Researcher: A phenylalanine in a loop stands out beside the leucine-rich helices of this site. The target is a transposase InsH N-terminal domain-containing protein from Pseudomonadota, possibly just one domain of it.

Target sequence: MLSLFADQERKAKLDSLGDPLTLLNKHVDFAALAVEIDRWAPRPSRAKGGRSPYPTELMTRLLILQHLFNLSDEQMEYQLLDRMSFQRFAGLKHAGRVPDRNTICVFRERLLQANVEHQIFAEVHRQLQ

Starting minibinder, 63 residues: MDEKFSIEEIEEFAYERFKEVPGEGIARRLIKYVAKEYNPDLTEEEVQAIAERVLERIREARQ

The two are predicted to dock like this:
Amino acid sequence: MLSLFADQERKAKLDSLGDPLTLLNKHVDFAALAVEIDRWAPRPSRAKGGRSPYPTELMTRLLILQHLFNLSDEQMEYQLLDRMSFQRFAGLKHAGRVPDRNTICVFRERLLQANVEHQIFAEVHRQLQ
Amino acid sequence: MDEKFSIEEIEEFAYERFKEVPGEGIARRLIKYVAKEYNPDLTEEEVQAIAERVLERIREARQ
Repeated sequence: MLSLFADQERKAKLDSLGDPLTLLNKHVDFAALAVEIDRWAPRPSRAKGGRSPYPTELMTRLLILQHLFNLSDEQMEYQLLDRMSFQRFAGLKHAGRVPDRNTICVFRERLLQANVEHQIFAEVHRQLQ
Repeated sequence: MDEKFSIEEIEEFAYERFKEVPGEGIARRLIKYVAKEYNPDLTEEEVQAIAERVLERIREARQ
């Protein structure tokens, strides 16, 4: 009885500790990174009303997921729709809206134009030290 | 070691969790965190070796 419960508890601990998304969320300060990204690559001007873009933190989390899983913009859109773990990691609400491939592409182009994508990954690597 | 997870347990678990993760730079660092958390008695050399063996298994599985 006791050893059986201990084995189940040990297996559950193993299952809970090895998740890449949990580890990323624990060790990387995405909010602070998003502040730096907004300094490095300022958001495009929006002179009039219209739909607000997704928060930089959310889009940064998607960029990291995309890199970690080696996904195209199209694959990332489909994975966001299909995988609750990705939605939870990104902070997407249950309202059923996810960034589409064009939104992801525009965000990446903003970073490429500012020549800062390398700095983002370098900072993630630094925080994972 | 018997009070923590063994190297073999860590390697199998890391492989299972990271096999879909081809971004080796980030994956390497996360696997090292896994190894340290599961067995704090490991040396840095042992932690590094675990990460490299797991990444090699991932590369081989993707060939």

Modeller: The structures here are computed, so every effect on binding is a prediction rather than a measurement.

Researcher: Is the Met1Ser and Pro22Arg variant a stronger binder than the start?

Modeller: Yes, it is predicted to be far stronger, and both swaps carry forward. Binder loop residue 22 still touches target Phe69 and Asn70 and gains a backbone hydrogen bond to Leu68, plausibly because arginine has the backbone NH that proline lacks. Position 1 makes no lasting contact either way.

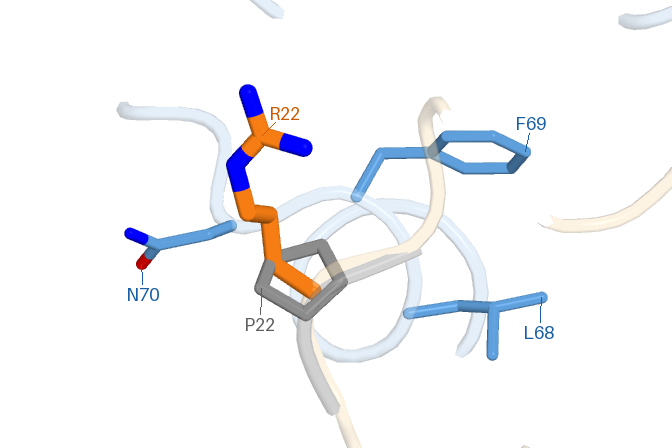
Pro22Arg beside target Leu68, Phe69 and Asn70, with the old side chain gray, the new one orange and target residues blue. The close-ups each come from a single predicted structure, whose polar contacts are dashed; a bond that most other predictions lack is treated as absent in the text.

Researcher: Would you expect Phe13His and Tyr38Trp to help the binder engage?

Modeller: No, predicted engagement seems unaffected, so neither stays. In the binder's first helix, His13 keeps target Leu14 but loses Asp15 and Gly18. In the second, Trp38 keeps target Leu17 but gives up Leu14 packing and tyrosine's hydrogen bonds to the target backbone, which may be dispensable.

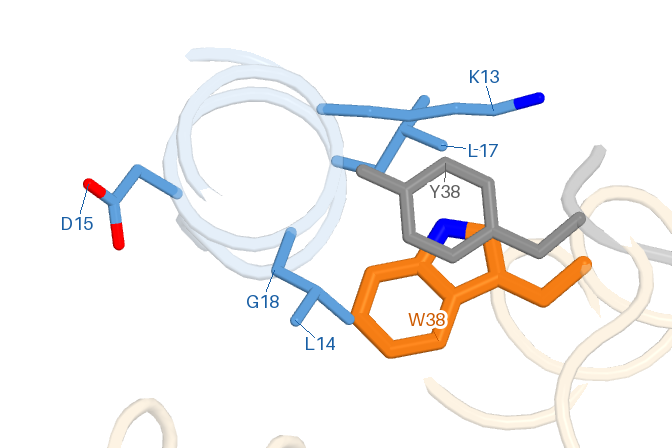
Tyr38Trp with target Lys13, Leu14, Leu17 and Gly18.

Researcher: True or false: Glu3Ile with Ile26Arg would outperform the best design so far.

Modeller: False, it is predicted to underperform badly, with no reliable binding pose. Binder Glu3 only grazes the target, whereas Ile26 nestles against target His67, Leu68, Val124 and Leu128. A charge in that largely nonpolar patch is the likelier problem, though the swaps come together.

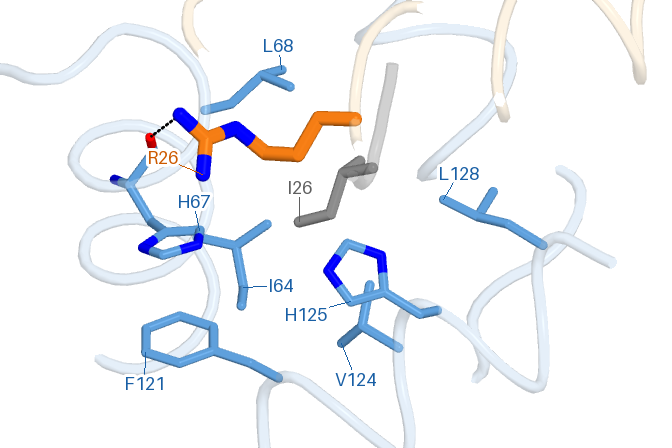
Ile26Arg among target His67, Leu68, Val124 and Leu128.

Researcher: Could you say whether Glu3Tyr, Phe13Leu and Glu37Trp together are favourable?

Modeller: No, they are very unfavourable in the prediction, and the binder sits differently. Its Tyr3 and Leu13 have no stable contacts. Position 37, formerly skimming target Lys26, now meets Leu14, Phe69 and Arg83 and hydrogen bonds to Phe69's backbone. The large ring may encourage a poorer arrangement.

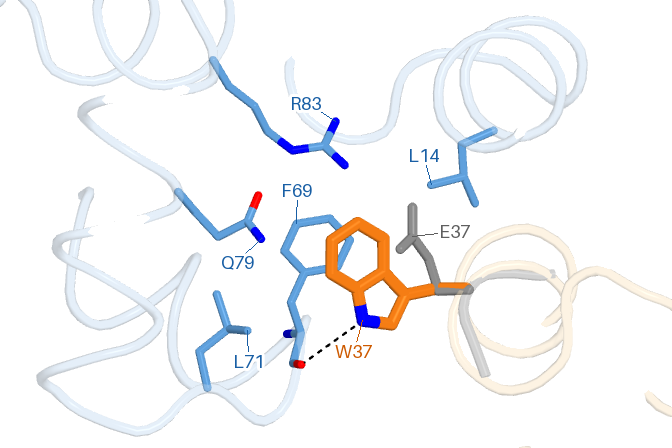
Glu37Trp near target Leu14, Phe69 and Arg83, with the old binder laid onto the new pose.

Researcher: Tell me plainly whether Phe13Tyr with Arg29Leu helps or harms binding.

Modeller: Neither, really, as modelled. Binder Tyr13 keeps only target Leu14, while Leu29 in the second helix adds target His125 to its Leu128 contact. Binder Phe18 and Val34 also reach target Leu23, so gains and losses may cancel.

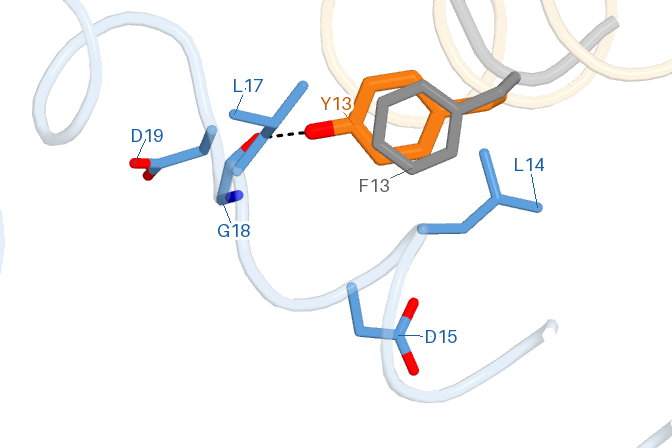
Phe13Tyr beside target Leu14, Asp15 and Gly18.

Researcher: In what direction, if any, would Lys4Ile and Arg17Glu move binding?

Modeller: Sharply downward, the prediction says. Binder Arg17 forms a salt bridge with target Asp15, whereas glutamate puts a negative charge near Asp15 and Asp19, suggesting repulsion. Binder Tyr33 also loses its hydrogen bond to target Gln129. Position 4 remains peripheral.

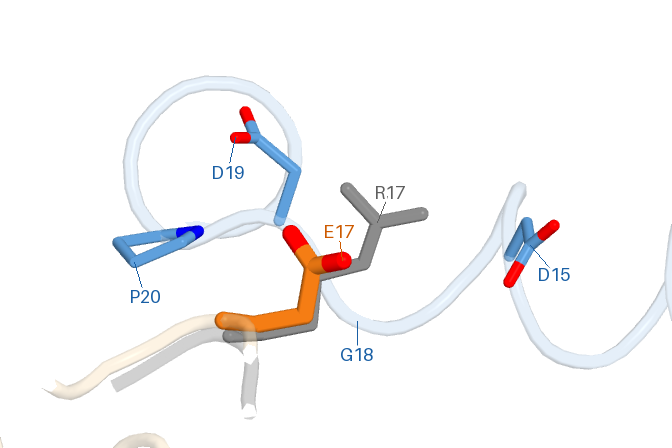
Arg17Glu near target Asp15, Gly18 and Asp19.

Researcher: Does the Ser1Glu, Tyr33Met and Glu37Trp variant bind more strongly than the best design so far?

Modeller: No, it is predicted to be far weaker. No dependable pose emerges, so there are no new contacts to explain it. Binder Tyr33 ordinarily rests against target His27 and Leu128. Glu37Trp now appears in two poor variants, which makes it suspect without isolating it.

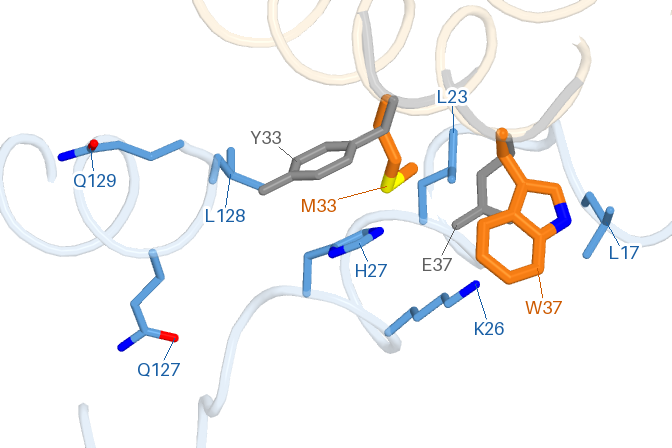
Tyr33Met and Glu37Trp laid onto the earlier design's pose, near target Lys26, His27 and Leu128.

Researcher: Should Tyr33Ile help the binder engage?

Modeller: Yes, it is expected to help, and it carries forward. Isoleucine keeps the packing against target His27 and Leu128 while shedding hydrogen bonds to the backbone of Leu128 and Gln129. Binder Glu3, Phe18 and Val21 gain contacts with target Lys13, Leu23 and Pro20 respectively, so the smaller side chain may let the binder settle better.

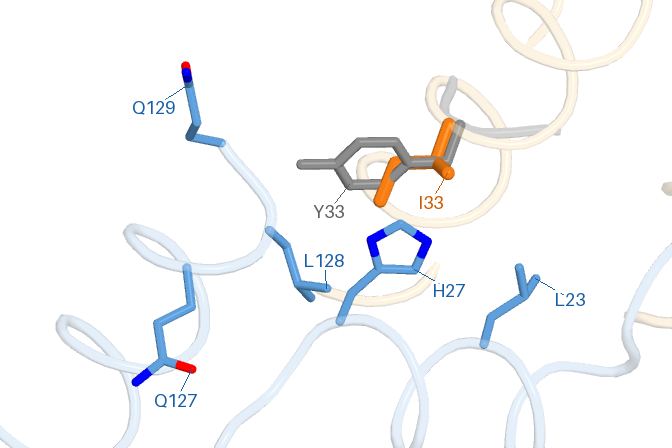
Tyr33Ile beside target His27, Leu128 and Gln129.

Researcher: True or false: Arg17Tyr with Arg29Thr would beat that design.

Modeller: False, its predicted binding falls far short. Binder Tyr17 reaches target Pro20 and Phe69, while Thr29 keeps a hydrogen bond to target His125 but packs less widely. Binder Glu20 loses its salt bridge to target Arg83, and binder Phe18 shifts from target Leu23 to Leu68. That rearrangement may cost more than it adds.

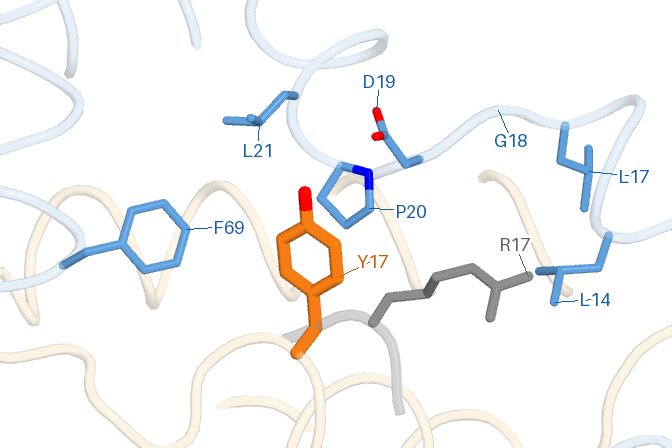
Arg17Tyr with target Gly18, Pro20 and Phe69.

Researcher: Is Arg22Ala a favourable change?

Modeller: It is neutral in the prediction, so arginine stays. Alanine loses the packing against target Phe69 and Asn70 but keeps the backbone hydrogen bond to Leu68. This suggests that the backbone matters more than the side chain here.

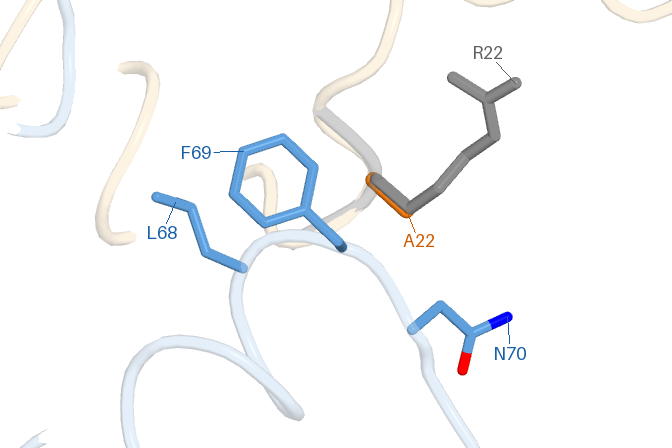
Arg22Ala beside target Leu68, Phe69 and Asn70.

Researcher: Plainly, does Leu30Ile with Tyr38Trp help or harm?

Modeller: It harms predicted binding greatly. Binder Ile30 keeps target Leu23, Leu24 and Leu128 but loses Pro20, and Trp38 trades a hydrogen bond to target Lys13 for packing. Since Tyr38Trp appears in an earlier tie, the altered branching at position 30 is the likelier cause.

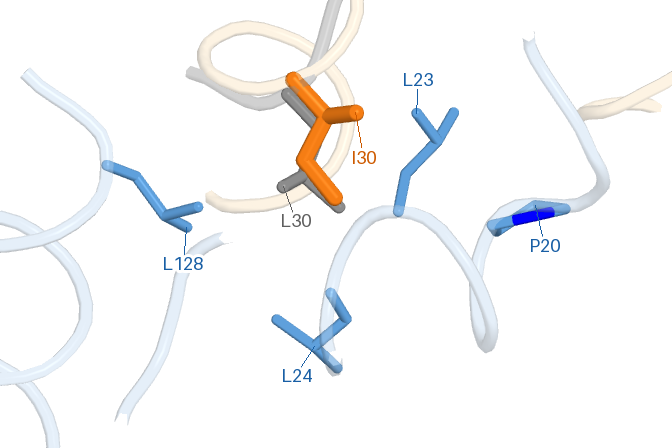
Leu30Ile among target Pro20, Leu23, Leu24 and Leu128.

Researcher: Which way, if any, would Glu3Arg move binding?

Modeller: Predicted binding stays put. This binder loop residue loses its backbone hydrogen bond to target Lys13 and brings a positive charge near target Arg10. Flexibility near the chain's end may soften both effects.

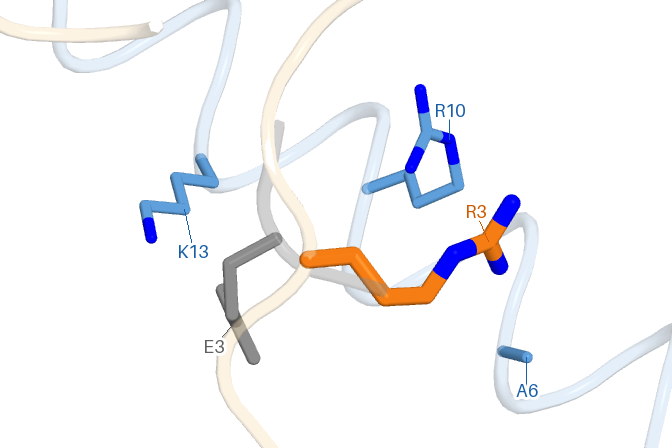
Glu3Arg near target Ala6, Arg10 and Lys13.

Researcher: Is the Lys4Glu variant stronger than the best design so far?

Modeller: No, it is computed to be equivalent. Binder Glu4 gains a backbone hydrogen bond to target Arg10, which lysine only brushes, while binder Val34 loses target Leu17. The charge reversal yields no salt bridge.

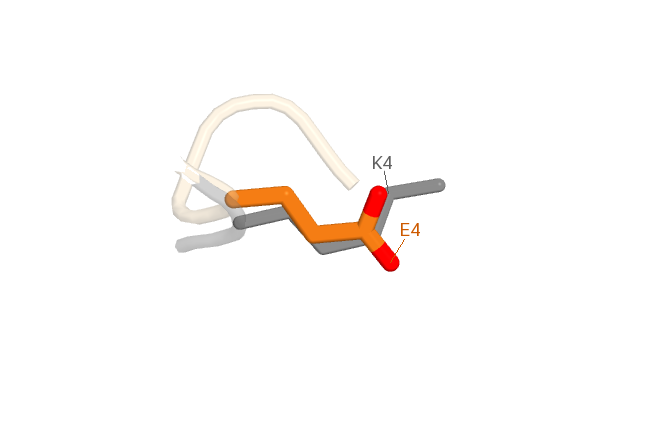
Lys4Glu, with no target residue close enough to be drawn.

Researcher: Would you expect Phe5Tyr and Ala14Ile to aid engagement?

Modeller: No, modelled engagement is about the same. Binder Tyr5 still lies against target Arg10 and Leu14 and adds a hydrogen bond to Arg10's backbone, perhaps offset by several lost contacts with target Lys13. Binder position 14 stays off the interface.

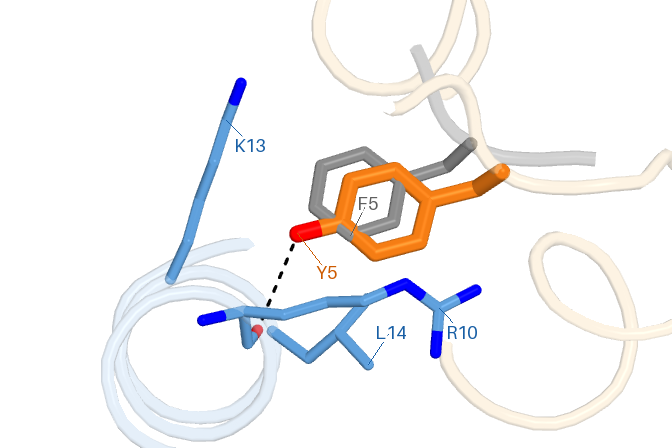
Phe5Tyr beside target Arg10, Lys13 and Leu14.

Researcher: True or false: Arg29Leu with Leu30Val would outperform the best design so far.

Modeller: False, it is predicted to do far worse. Binder Leu29 loses the hydrogen bond to target His125 and the contact with Gln129, though that swap is tolerated in an earlier variant. Binder Val30, like isoleucine, misses target Pro20, again suggesting that leucine's reach matters.

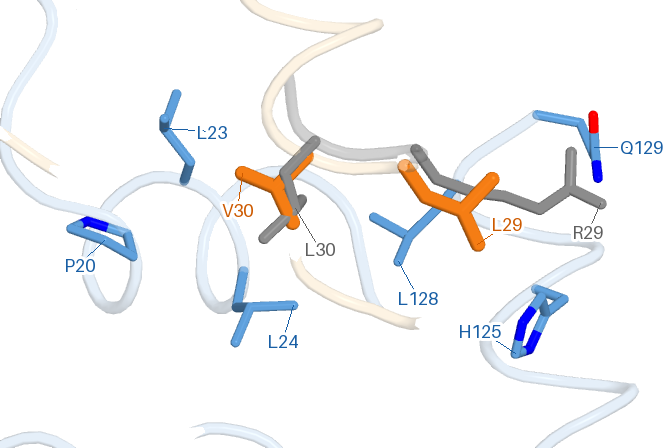
Leu30Val and Arg29Leu with target Pro20, Leu23, His125 and Leu128.

Researcher: Could you say whether Glu3Asp, Glu20Asp and Ile26Leu are favourable together?

Modeller: They are predicted to be neither favourable nor harmful. The shorter aspartates lose a hydrogen bond to target Lys13 and the salt bridge to Arg83, so neither seems essential. Binder Leu26 keeps target His67 and Leu68 and exchanges Phe121 and Val124 for His125, apparently an acceptable nonpolar fit.

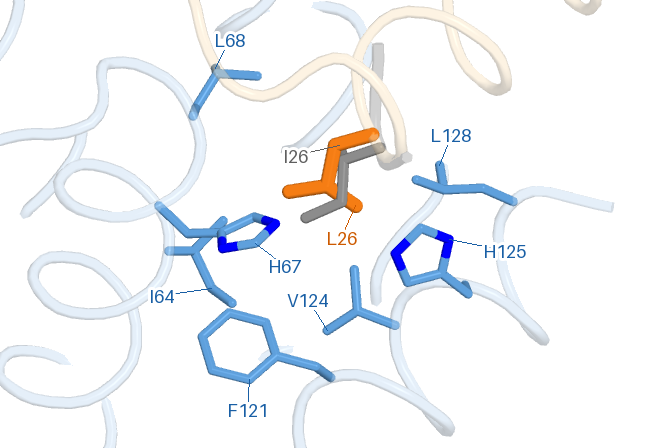
Ile26Leu among target His67, Leu68, Phe121, Val124 and His125.

Researcher: Tell me whether Gly23Phe, Arg29Pro and Tyr38Leu help or harm.

Modeller: They help predicted binding, and all three carry forward. In the binder's loop, Phe23 replaces glycine's backbone hydrogen bond with packing against target His67, Leu68 and Phe121. Binder Pro29 still touches target His125 and Leu128, and Leu38 covers target Lys13, Leu14 and Leu17, each giving up a hydrogen bond. Broader nonpolar contact may explain the gain, but no single swap can take the credit.

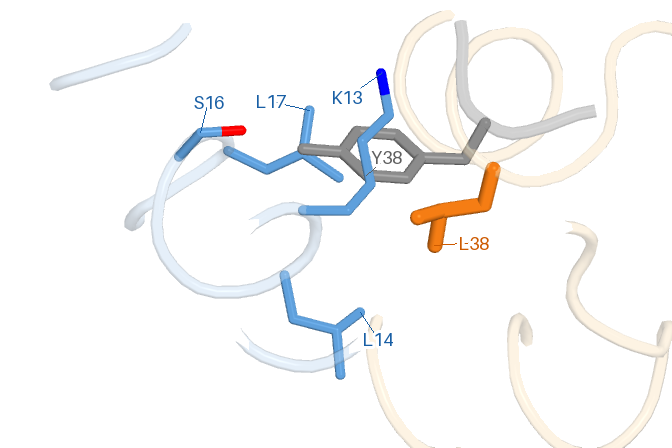
Tyr38Leu beside target Lys13, Leu14 and Leu17.

Researcher: In what direction, if any, would Ser1Asn and Leu30Phe take binding?

Modeller: Steeply downward, as modelled. Binder Asn1 only skims target Glu9. Binder Phe30 gains target His27 but loses Pro20, so the ring may fit poorly in a space that suits leucine.

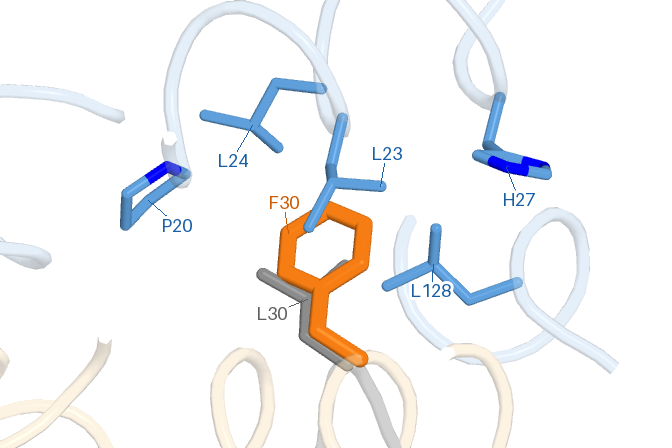
Leu30Phe among target Pro20, Leu23, Leu24, His27 and Leu128.

Researcher: Is the Glu3Asn, Phe23Leu and Ile33Leu variant stronger than the best design so far?

Modeller: No, the two are predicted to tie. Binder Leu23 keeps target His67, Leu68 and Phe121 and restores the backbone hydrogen bond to Leu68, so a ring seems unnecessary. Binder Leu33 keeps target His27 but loses Leu128, and Asn3 stays at the binder's fringe.

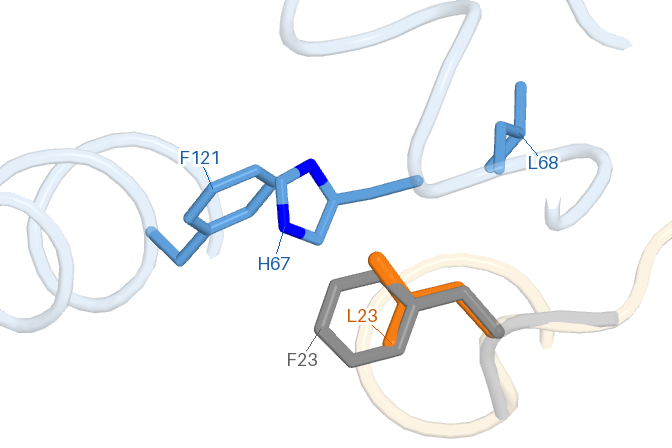
Phe23Leu beside target His67, Leu68 and Phe121.

Researcher: Which design is best overall?

Modeller: The one carrying Met1Ser, Pro22Arg, Gly23Phe, Arg29Pro, Tyr33Ile and Tyr38Leu. It is predicted to bind far better than the start, with a confidently modelled interface.

Its sequence: SDEKFSIEEIEEFAYERFKEVRFEGIARPLIKIVAKELNPDLTEEEVQAIAERVLERIREARQ

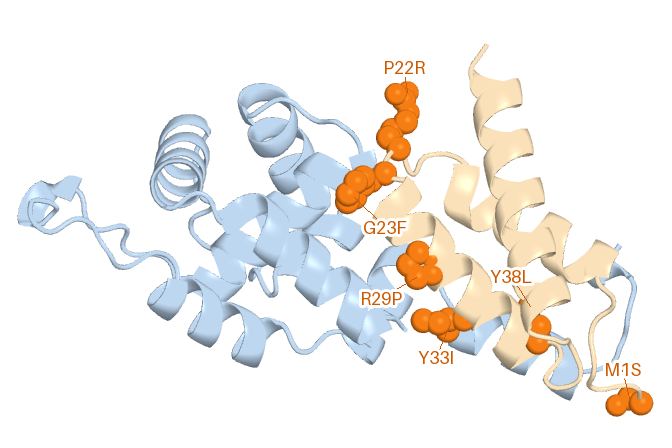
The whole final complex, with the target pale blue, the binder pale orange and side chains that differ from the start as orange spheres.

Researcher: What does this target want from a binder?

Modeller: The predictions favour a well-fitted nonpolar centre. That means leucine at binder position 30 against target Pro20, Leu23, Leu24 and Leu128, with isoleucine or leucine at 26 and phenylalanine or leucine at 23, both against target Leu68. At binder position 33 they prefer isoleucine to tyrosine, and at 22 a backbone able to hydrogen bond to target Leu68. Binder Phe5, Phe13 and Leu38 cover target Leu14, while charge at binder positions 3 and 4 matters little.

They argue against proline at binder position 22, arginine at 26, tryptophan at 37, isoleucine, valine or phenylalanine at 30, and replacing Arg17 with tyrosine or with an acid facing target Asp15 and Asp19. Each of those cautions is inferred from swaps made in combination.